Q: The target is an ArpU family transcriptional regulator from the Bacillus cereus group: MKQLSLLPTIDKETEKKVQKEVINILKEYRALKIYFENAAEQKKEGVILFSRIGELERFNRMKFEQIEKVLQYVLDEEQRNIIVAKYLSNKKCNDDYIYDKLLMNRDKYYKKKKNAFWLIAISLGIM

The starting binder is a nanobody: EVQLVESGGGVVQPGGSLRLSCVASRIDVSNTLTAWYRQTPGNQRDWLATILRNGSTIYADSVKGRFTVSRDNAKNTVYLQMNSLRPEDTALYYCRDPLNNYWGQGTLVTVSS

Here is the predicted structure of the unmutated complex.
């Protein structure tokens, strides 16, 4: 892996564009996680998928696995806990609740959250 | 299989312009991200620009203001317009679908007098 400027200087407009895309990707990941859990249960019951559905599942699996690797291997524990609590849990919580629950200073929370988005974007090849 | 094919590379003088194309098959460019990278011998690929699913574009500082990414959904093609080219822009240029991790084969751009 090439050592790049992992934290390049970014204007606010670019940051917003990247953040919006990353949030959408995380929502898709949450949906895909549920989808694959249901598919595994249907497999035990012998449900047969069409060929076209199988190709769509392959694309979805590749996306799911990429995001899972980033969450597991790239983010630190605090970053992961923030992303999971904010975007991947079944409870929609505001930031104030989350950093209080995680016993995290407000400034540290937002710095960790920003850096987590950055790492996700770089690791997924968005930038 | 998803396939990305770059074209439009060539030899151009400093200050010149060139437009690269990335033609996709088996995936709609409007439903995925397309990113441009370049590589010089002995180095890793450097990110240059990305067009996001909603059509927004982002650029590396090194090319901002000189390079422009656009998309033509009817032709299933993403373009990289390169203006004010410099000798250091000499590289093999790739397009990539990052979410599916597909790369094109590359197109060579040479900027020299």
């Amino acid at each position: 892996m090439k050592q790049l400027s992992l934290l390049p200087t970014i204007d606010k407009e670019t940051e917003k564009k990247v953040q919006k895309e990353v949030i959408n990707i995380l929502k898709e990941y949450r949906a895909l996680k549920i989808y694959f859990e249901n598919a595994a249960e249907q497999k035990k019951e012998g449900v047969i998928l069409f060929s076209r559905i199988g190709e769509l599942e392959r694309f979805n699996r590749m996306k799911f696995e990429q995001i899972e690797k980033v969450l597991q291997y790239v983010l630190d524990e605090e970053q992961r806990n923030i992303i999971v609590a904010k975007y991947l849990s079944n409870k929609k919580c505001n930031d104030d609740y989350i950093y209080d629950k995680l016993l995290m200073n407000r400034d540290k929370y937002y710095k960790k959250k920003k850096n987590a988005f950055w790492l996700i974007a770089i690791s997924l090849g968005i930038m | 299989e998803v396939q990305l094919v770059e074209s439009g590379g060539g030899v151009v003088q400093p200050g010149g312009s060139l437009r690269l194309s990335c033609v996709a098959s088996r995936i709609d460019v409007s439903n995925t991200l397309t990113a441009w990278y370049r590589q010089t011998p002995g180095n890793q690929r450097d990110w240059l620009a990305t067009i996001l699913r909603n059509g927004s574009t982002i650029y590396a500082d090194s090319v901002k203001g000189r390079f422009t990414v656009s998309r033509d959904n009817a032709k299933n093609t993403v373009y990289l317009q390169m203006n004010s080219l410099r000798p250091e822009d000499t590289a093999l240029y790739y397009c990539r679908d990052p979410l599916n991790n597909y790369w094109g084969q590359g197109t060579l751009v040479t900027v020299s007098s």

How does it sit on the target?

A: The structures here are models, so every effect on binding is a prediction. Numbering is sequential along each chain, with no antibody scheme.

The binder's CDR2 lies along a target helix: I58 meets target T14, K17 and V18, while binder R53 forms salt bridges with target E21 and E28. Binder L33, Y37, W47, T50 and P98 gather around the target's tail, G125 to M127. CDR3 also hydrogen-bonds through its backbone to target Q66.

Q: What does N31H/L33Y/A35V do in CDR1?

A: Computed binding goes up, making this variant the baseline. Like the leucine, Y33 rests against target I126, but it adds a hydrogen bond to the target's L124 backbone. Position 31 has no lasting contact either way, and V35 only grazes the tail. The new bond may outweigh one lost between binder Y37 and target G125, though no swap is isolated here.

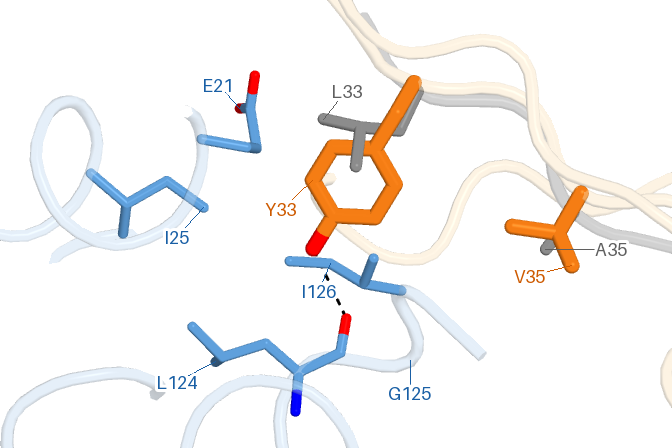
L33Y and A35V near target L124 to I126, with old side chains gray, new ones orange and target residues blue. The close-ups each come from a single predicted structure, whose polar contacts are dashed; a bond that most other predictions lack is treated as absent in the text.

Q: What about Y33R/P98A/L99G, across CDR1 and CDR3?

A: It ranks lower than the baseline. R33 keeps the tyrosine's contacts and adds a salt bridge to target E21, and A98 still meets target G125. However, G99 loses the backbone bond to target Q66. Removing proline and adding glycine may loosen CDR3.

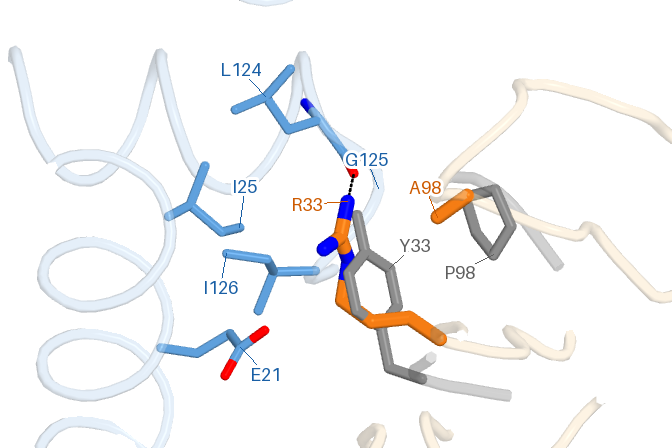
Y33R and P98A with target E21, L124 and G125.

Q: And N54I alone, in CDR2?

A: Computed binding drops sharply. The asparagine only brushes target K20, and isoleucine finds no steady partner. Elsewhere, binder Y33 loses its hydrogen bond, and L52 and S56 leave target K17. A branched, nonpolar residue may distort this loop.

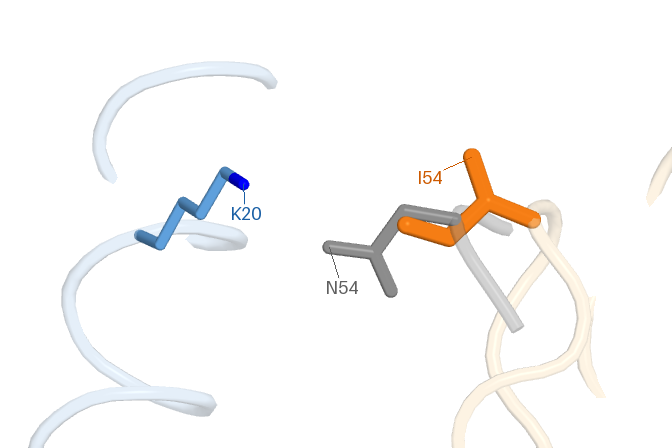
N54I beside target K20.

Q: How does V35I/R53Y/P98A fare?

A: It scores far below the baseline. I35 and A98 both touch target G125, but neutral Y53 cannot replace the salt bridges to target E21 and E28. The pose shifts, and binder Y33 bonds to target E21 instead of L124. The lost charge probably contributes.

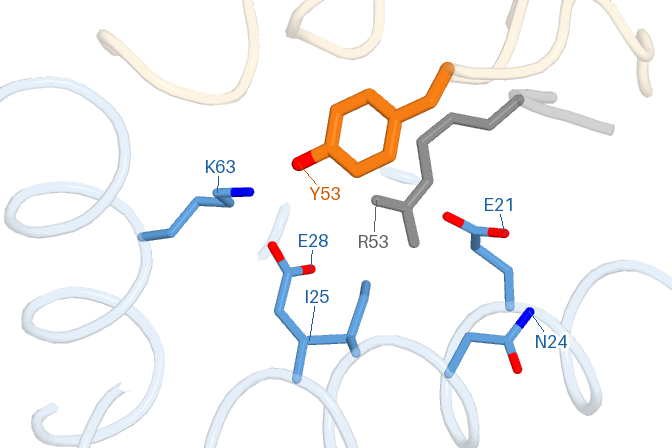
R53Y among target E21, E28 and K63.

Q: What happens with Y33I/T50S/I58W?

A: It ranks far lower. The swaps alter two binder residues that hydrogen-bond to the target's backbone, Y33 and T50, and enlarge I58 where it lies against the helix. No reliable pose emerges, so the new contacts are unknown.

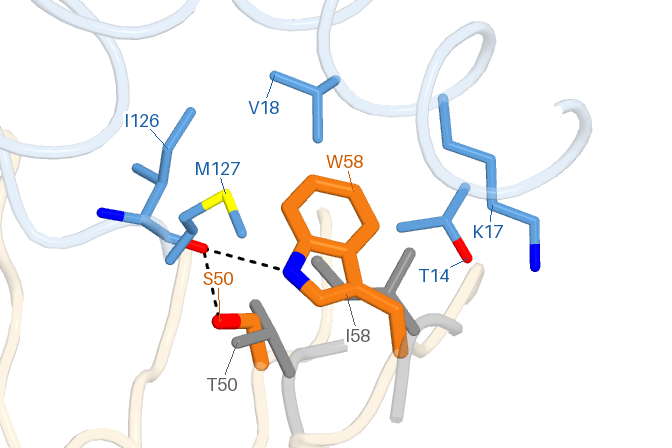
I58W and T50S with target T14, K17, V18 and I126.

Q: And Y33L/T50S/P98M?

A: This variant underperforms in silico. S50 retains a hydroxyl and the bond to the target's I126 backbone, but leucine cannot make the tyrosine's bond to target L124. Position 98 moves from target G125 to L124, and binder L99 loses its bond to target Q66. Either missing bond could matter.

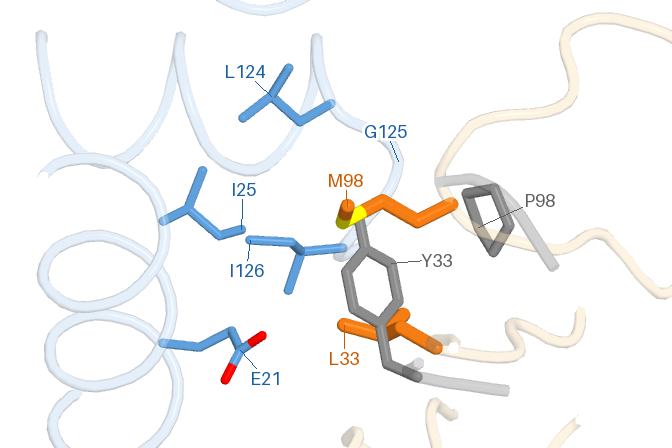
Y33L and P98M near target L124, G125 and I126.

Q: What does R53L do by itself?

A: Computed binding goes down. L53 makes a backbone hydrogen bond to target E21, but the salt bridges to target E21 and E28 disappear. This suggests that a positive charge suits that acidic patch, despite target K63 nearby.

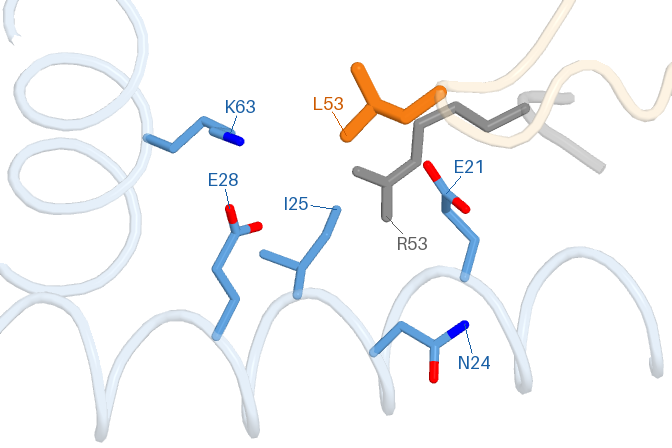
R53L with target E21, E28 and K63.

Q: How about Y33V/P98N/L99I?

A: It scores below the baseline. N98 hydrogen-bonds to target Q66 and L124, and I99 nestles against target F59, M62 and K63. Yet the short V33 gives up target L124 and I126, a loss the new CDR3 contacts apparently cannot offset.

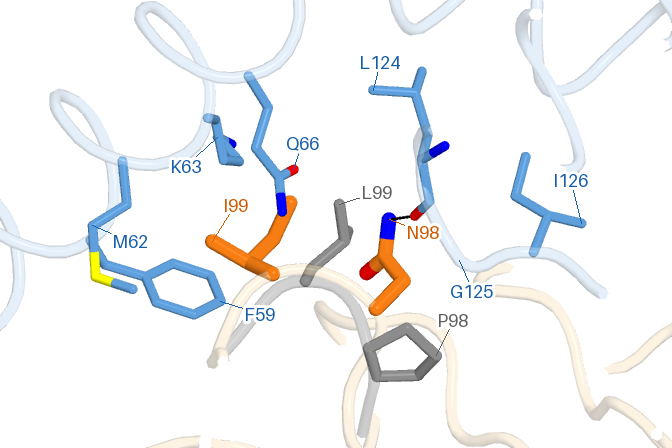
P98N and L99I with target F59, M62, K63, Q66 and L124.

Q: Where does Y33R/L52I/R53M rank?

A: It ranks lower. R33 preserves the tyrosine's contacts, but I52 loses target K17, uncharged M53 has no stable partner, and the binder shifts. A positive charge at 33 seems no substitute for one at 53.

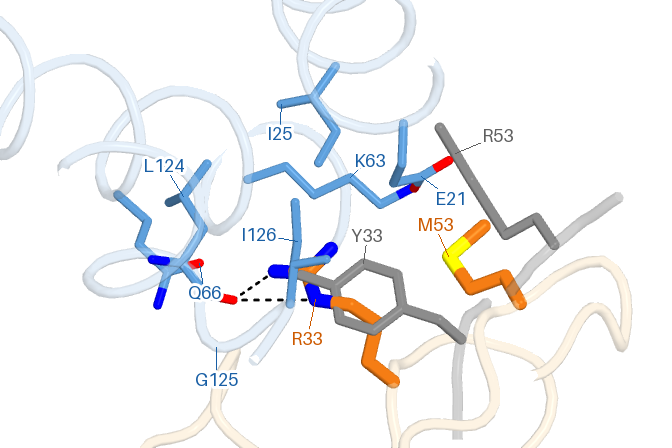
Y33R and R53M near target E21, K63, L124 and I126.

Q: What about T32W, in CDR1?

A: It outperforms the baseline in silico and is carried forward. Threonine makes no lasting contact, whereas tryptophan reaches target I25 and K63. Its broad ring plausibly covers the isoleucine and the lysine's hydrocarbon stem. Binder H31 and L99 also gain contact with target F59 and M62, respectively.

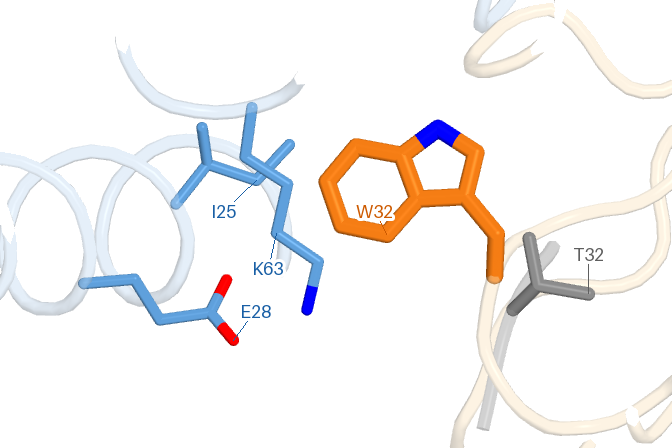
T32W with target I25, E28 and K63.

Q: And W32S/V35A/L52F?

A: Computed binding falls steeply. F52 adds contact with target I126 and position 35 stays marginal, but little S32 reaches neither target I25 nor K63. Binder I27 and H31 also leave target F59. Losing the tryptophan is the likeliest cause.

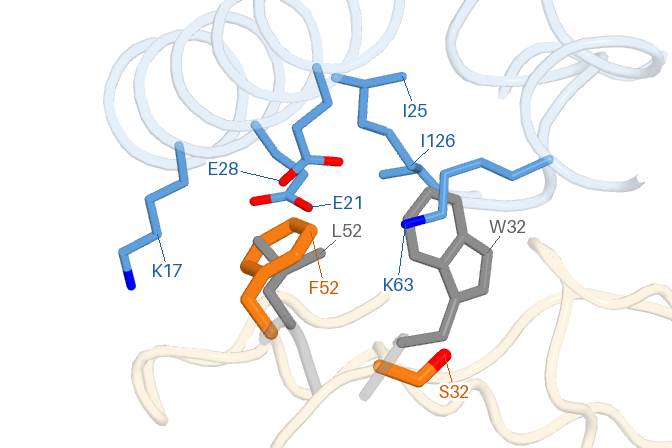
L52F and W32S with target E21, I25, K63 and I126.

Q: What does N54R do?

A: It scores below the baseline. Position 54 trades a glancing contact with target K20 for one with N24, while binder L52 and S56 lose target K17. Such faint direct contacts explain little, though a long side chain may fit this loop poorly.

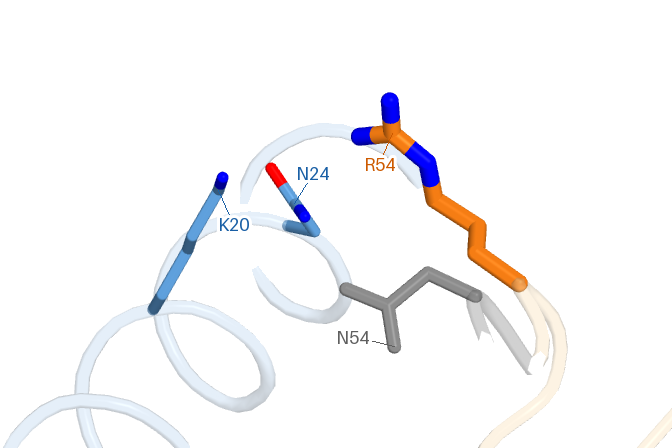
N54R beside target K20 and N24.

Q: How does Y33L fare alone?

A: It underperforms by a wide margin in silico. Leucine keeps target I126 but loses E21 and L124, including the backbone hydrogen bond. Binder L99 also loses its bond to target Q66. This isolated swap suggests that tyrosine's combination of ring and hydroxyl anchors the interface.

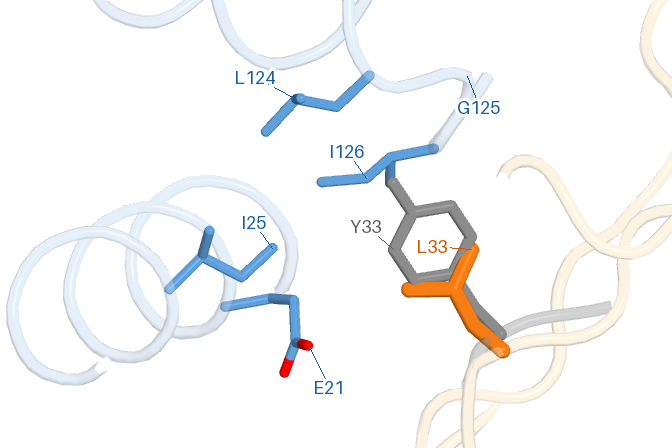
Y33L with target E21, L124 and I126.

Q: What about Y33I/L52Y/L99Y?

A: The variant ranks far lower. Y52 reaches target I126, but I33 and Y99 lack the hydrogen bonds to target L124 and Q66. The binder repositions, and its W32 leaves target I25 and K63, so several anchors seem to fail together.

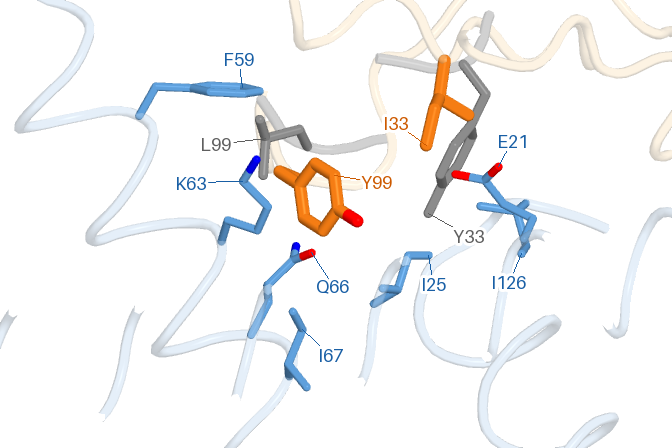
L99Y and Y33I with target E21, K63, Q66 and I126.

Q: And I58N, in CDR2?

A: Computed binding goes down sharply. Isoleucine lies against target T14 and K17, while the asparagine variant has no dependable pose. A polar amide presumably cannot replace that nonpolar packing along the helix.

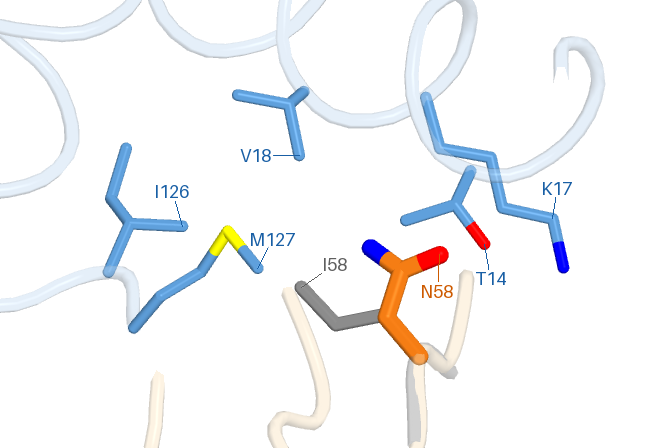
I58N laid onto the baseline pose, near target T14, K17 and V18.

Q: How does H31I/V35D/N54E compare?

A: It scores far below the baseline. The histidine it removes touches target F59 and hydrogen-bonds to target K63, while binder V35 and N54 hardly reach the target. Burying a charge at 35 could be costly, but the pose is too uncertain to assign blame.

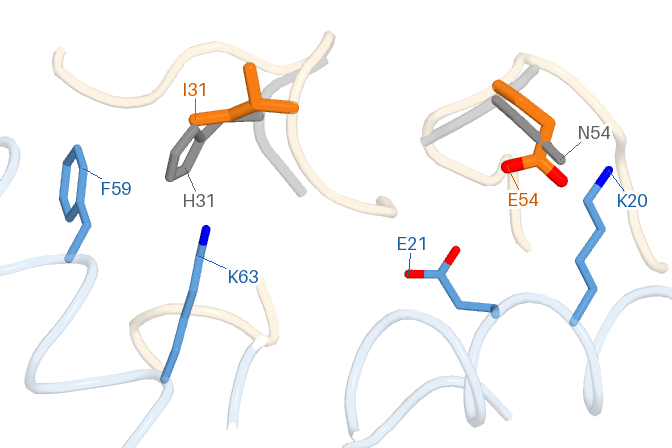
H31I and N54E laid onto the baseline pose, with target K20, E21, F59 and K63.

Q: What happens with R53G/S56G/L99Y?

A: It underperforms in silico. In a shifted pose, Y99 hydrogen-bonds to the target's F59 backbone and lies against target F59, M62 and K63. The glycines, however, lose the salt bridges at 53 and the contact from 56 to target K17, which probably outweighs any gain.

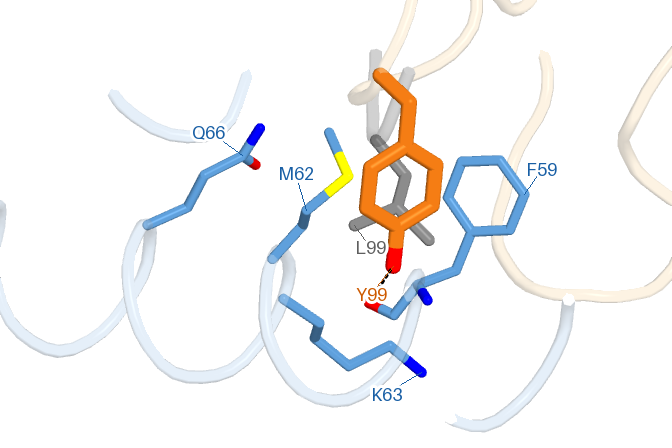
L99Y among target F59, M62, K63 and Q66.

Q: And T57R, in CDR2?

A: Computed binding is about level, and the baseline keeps T57. Both residues bond to target K17 through their backbone, which may be why the side chain matters little.

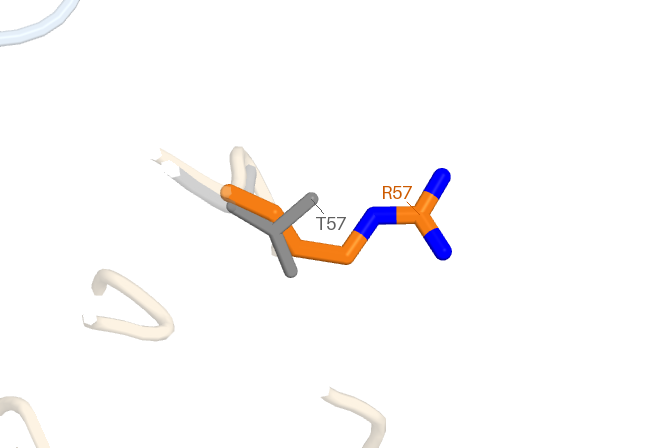
T57R, with no target residue close enough to draw.

Q: What does L52F/R53K/N54T do?

A: It ranks higher and becomes the baseline. F52 keeps target E21 and exchanges target K17 for I126. K53 retains the salt bridge to target E28 alone, while T54 now hydrogen-bonds to target E21. Binder W32 also gains target E28 and I67. Sharing the two glutamates between lysine and threonine may help, but no single swap can take the credit.

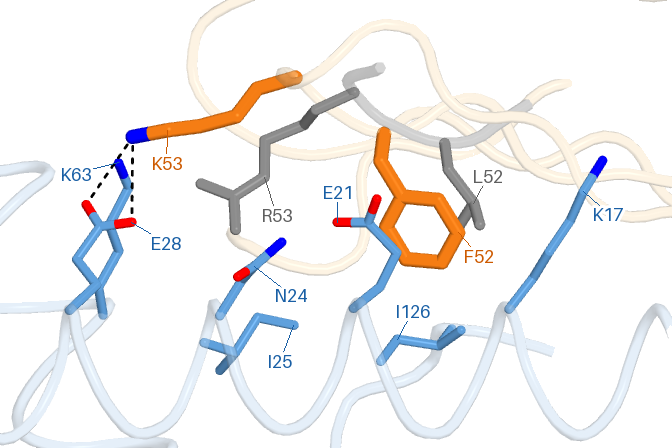
R53K and L52F with target E21, E28, K63 and I126.

Q: Which design is best overall?

A: That variant, which carries N31H/T32W/L33Y/A35V/L52F/R53K/N54T. It scores far above the start and has a confidently predicted interface.

Its sequence is: EVQLVESGGGVVQPGGSLRLSCVASRIDVSHWYTVWYRQTPGNQRDWLATIFKTGSTIYADSVKGRFTVSRDNAKNTVYLQMNSLRPEDTALYYCRDPLNNYWGQGTLVTVSS

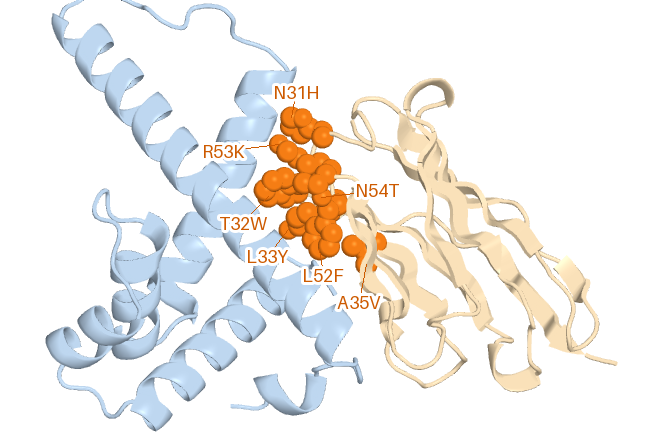
The final complex, with the target pale blue, the binder pale orange and side chains changed from the start as orange spheres.

Q: What does this target want from a binder?

A: The predictions favor two aromatics in CDR1: W32 against target I25 and K63, and Y33 against target I126, with a hydrogen bond to the target's L124 backbone. In CDR2, they favor a positive charge at 53 facing target E28, a small polar residue at 54, and nonpolar I58 against target T14, K17 and V18.

Backbone hydrogen bonds linking binder T50, T57 and L99 to target I126, K17 and Q66, respectively, support that core. Binder H31, V35 and F52 belong to the best design, but their separate contributions are unknown.

The predictions disfavor shrinking 32, replacing Y33, neutralizing 53, putting a greasy or long residue at 54, and making 58 polar. Extra contacts elsewhere do not make up for those changes in any of these variants.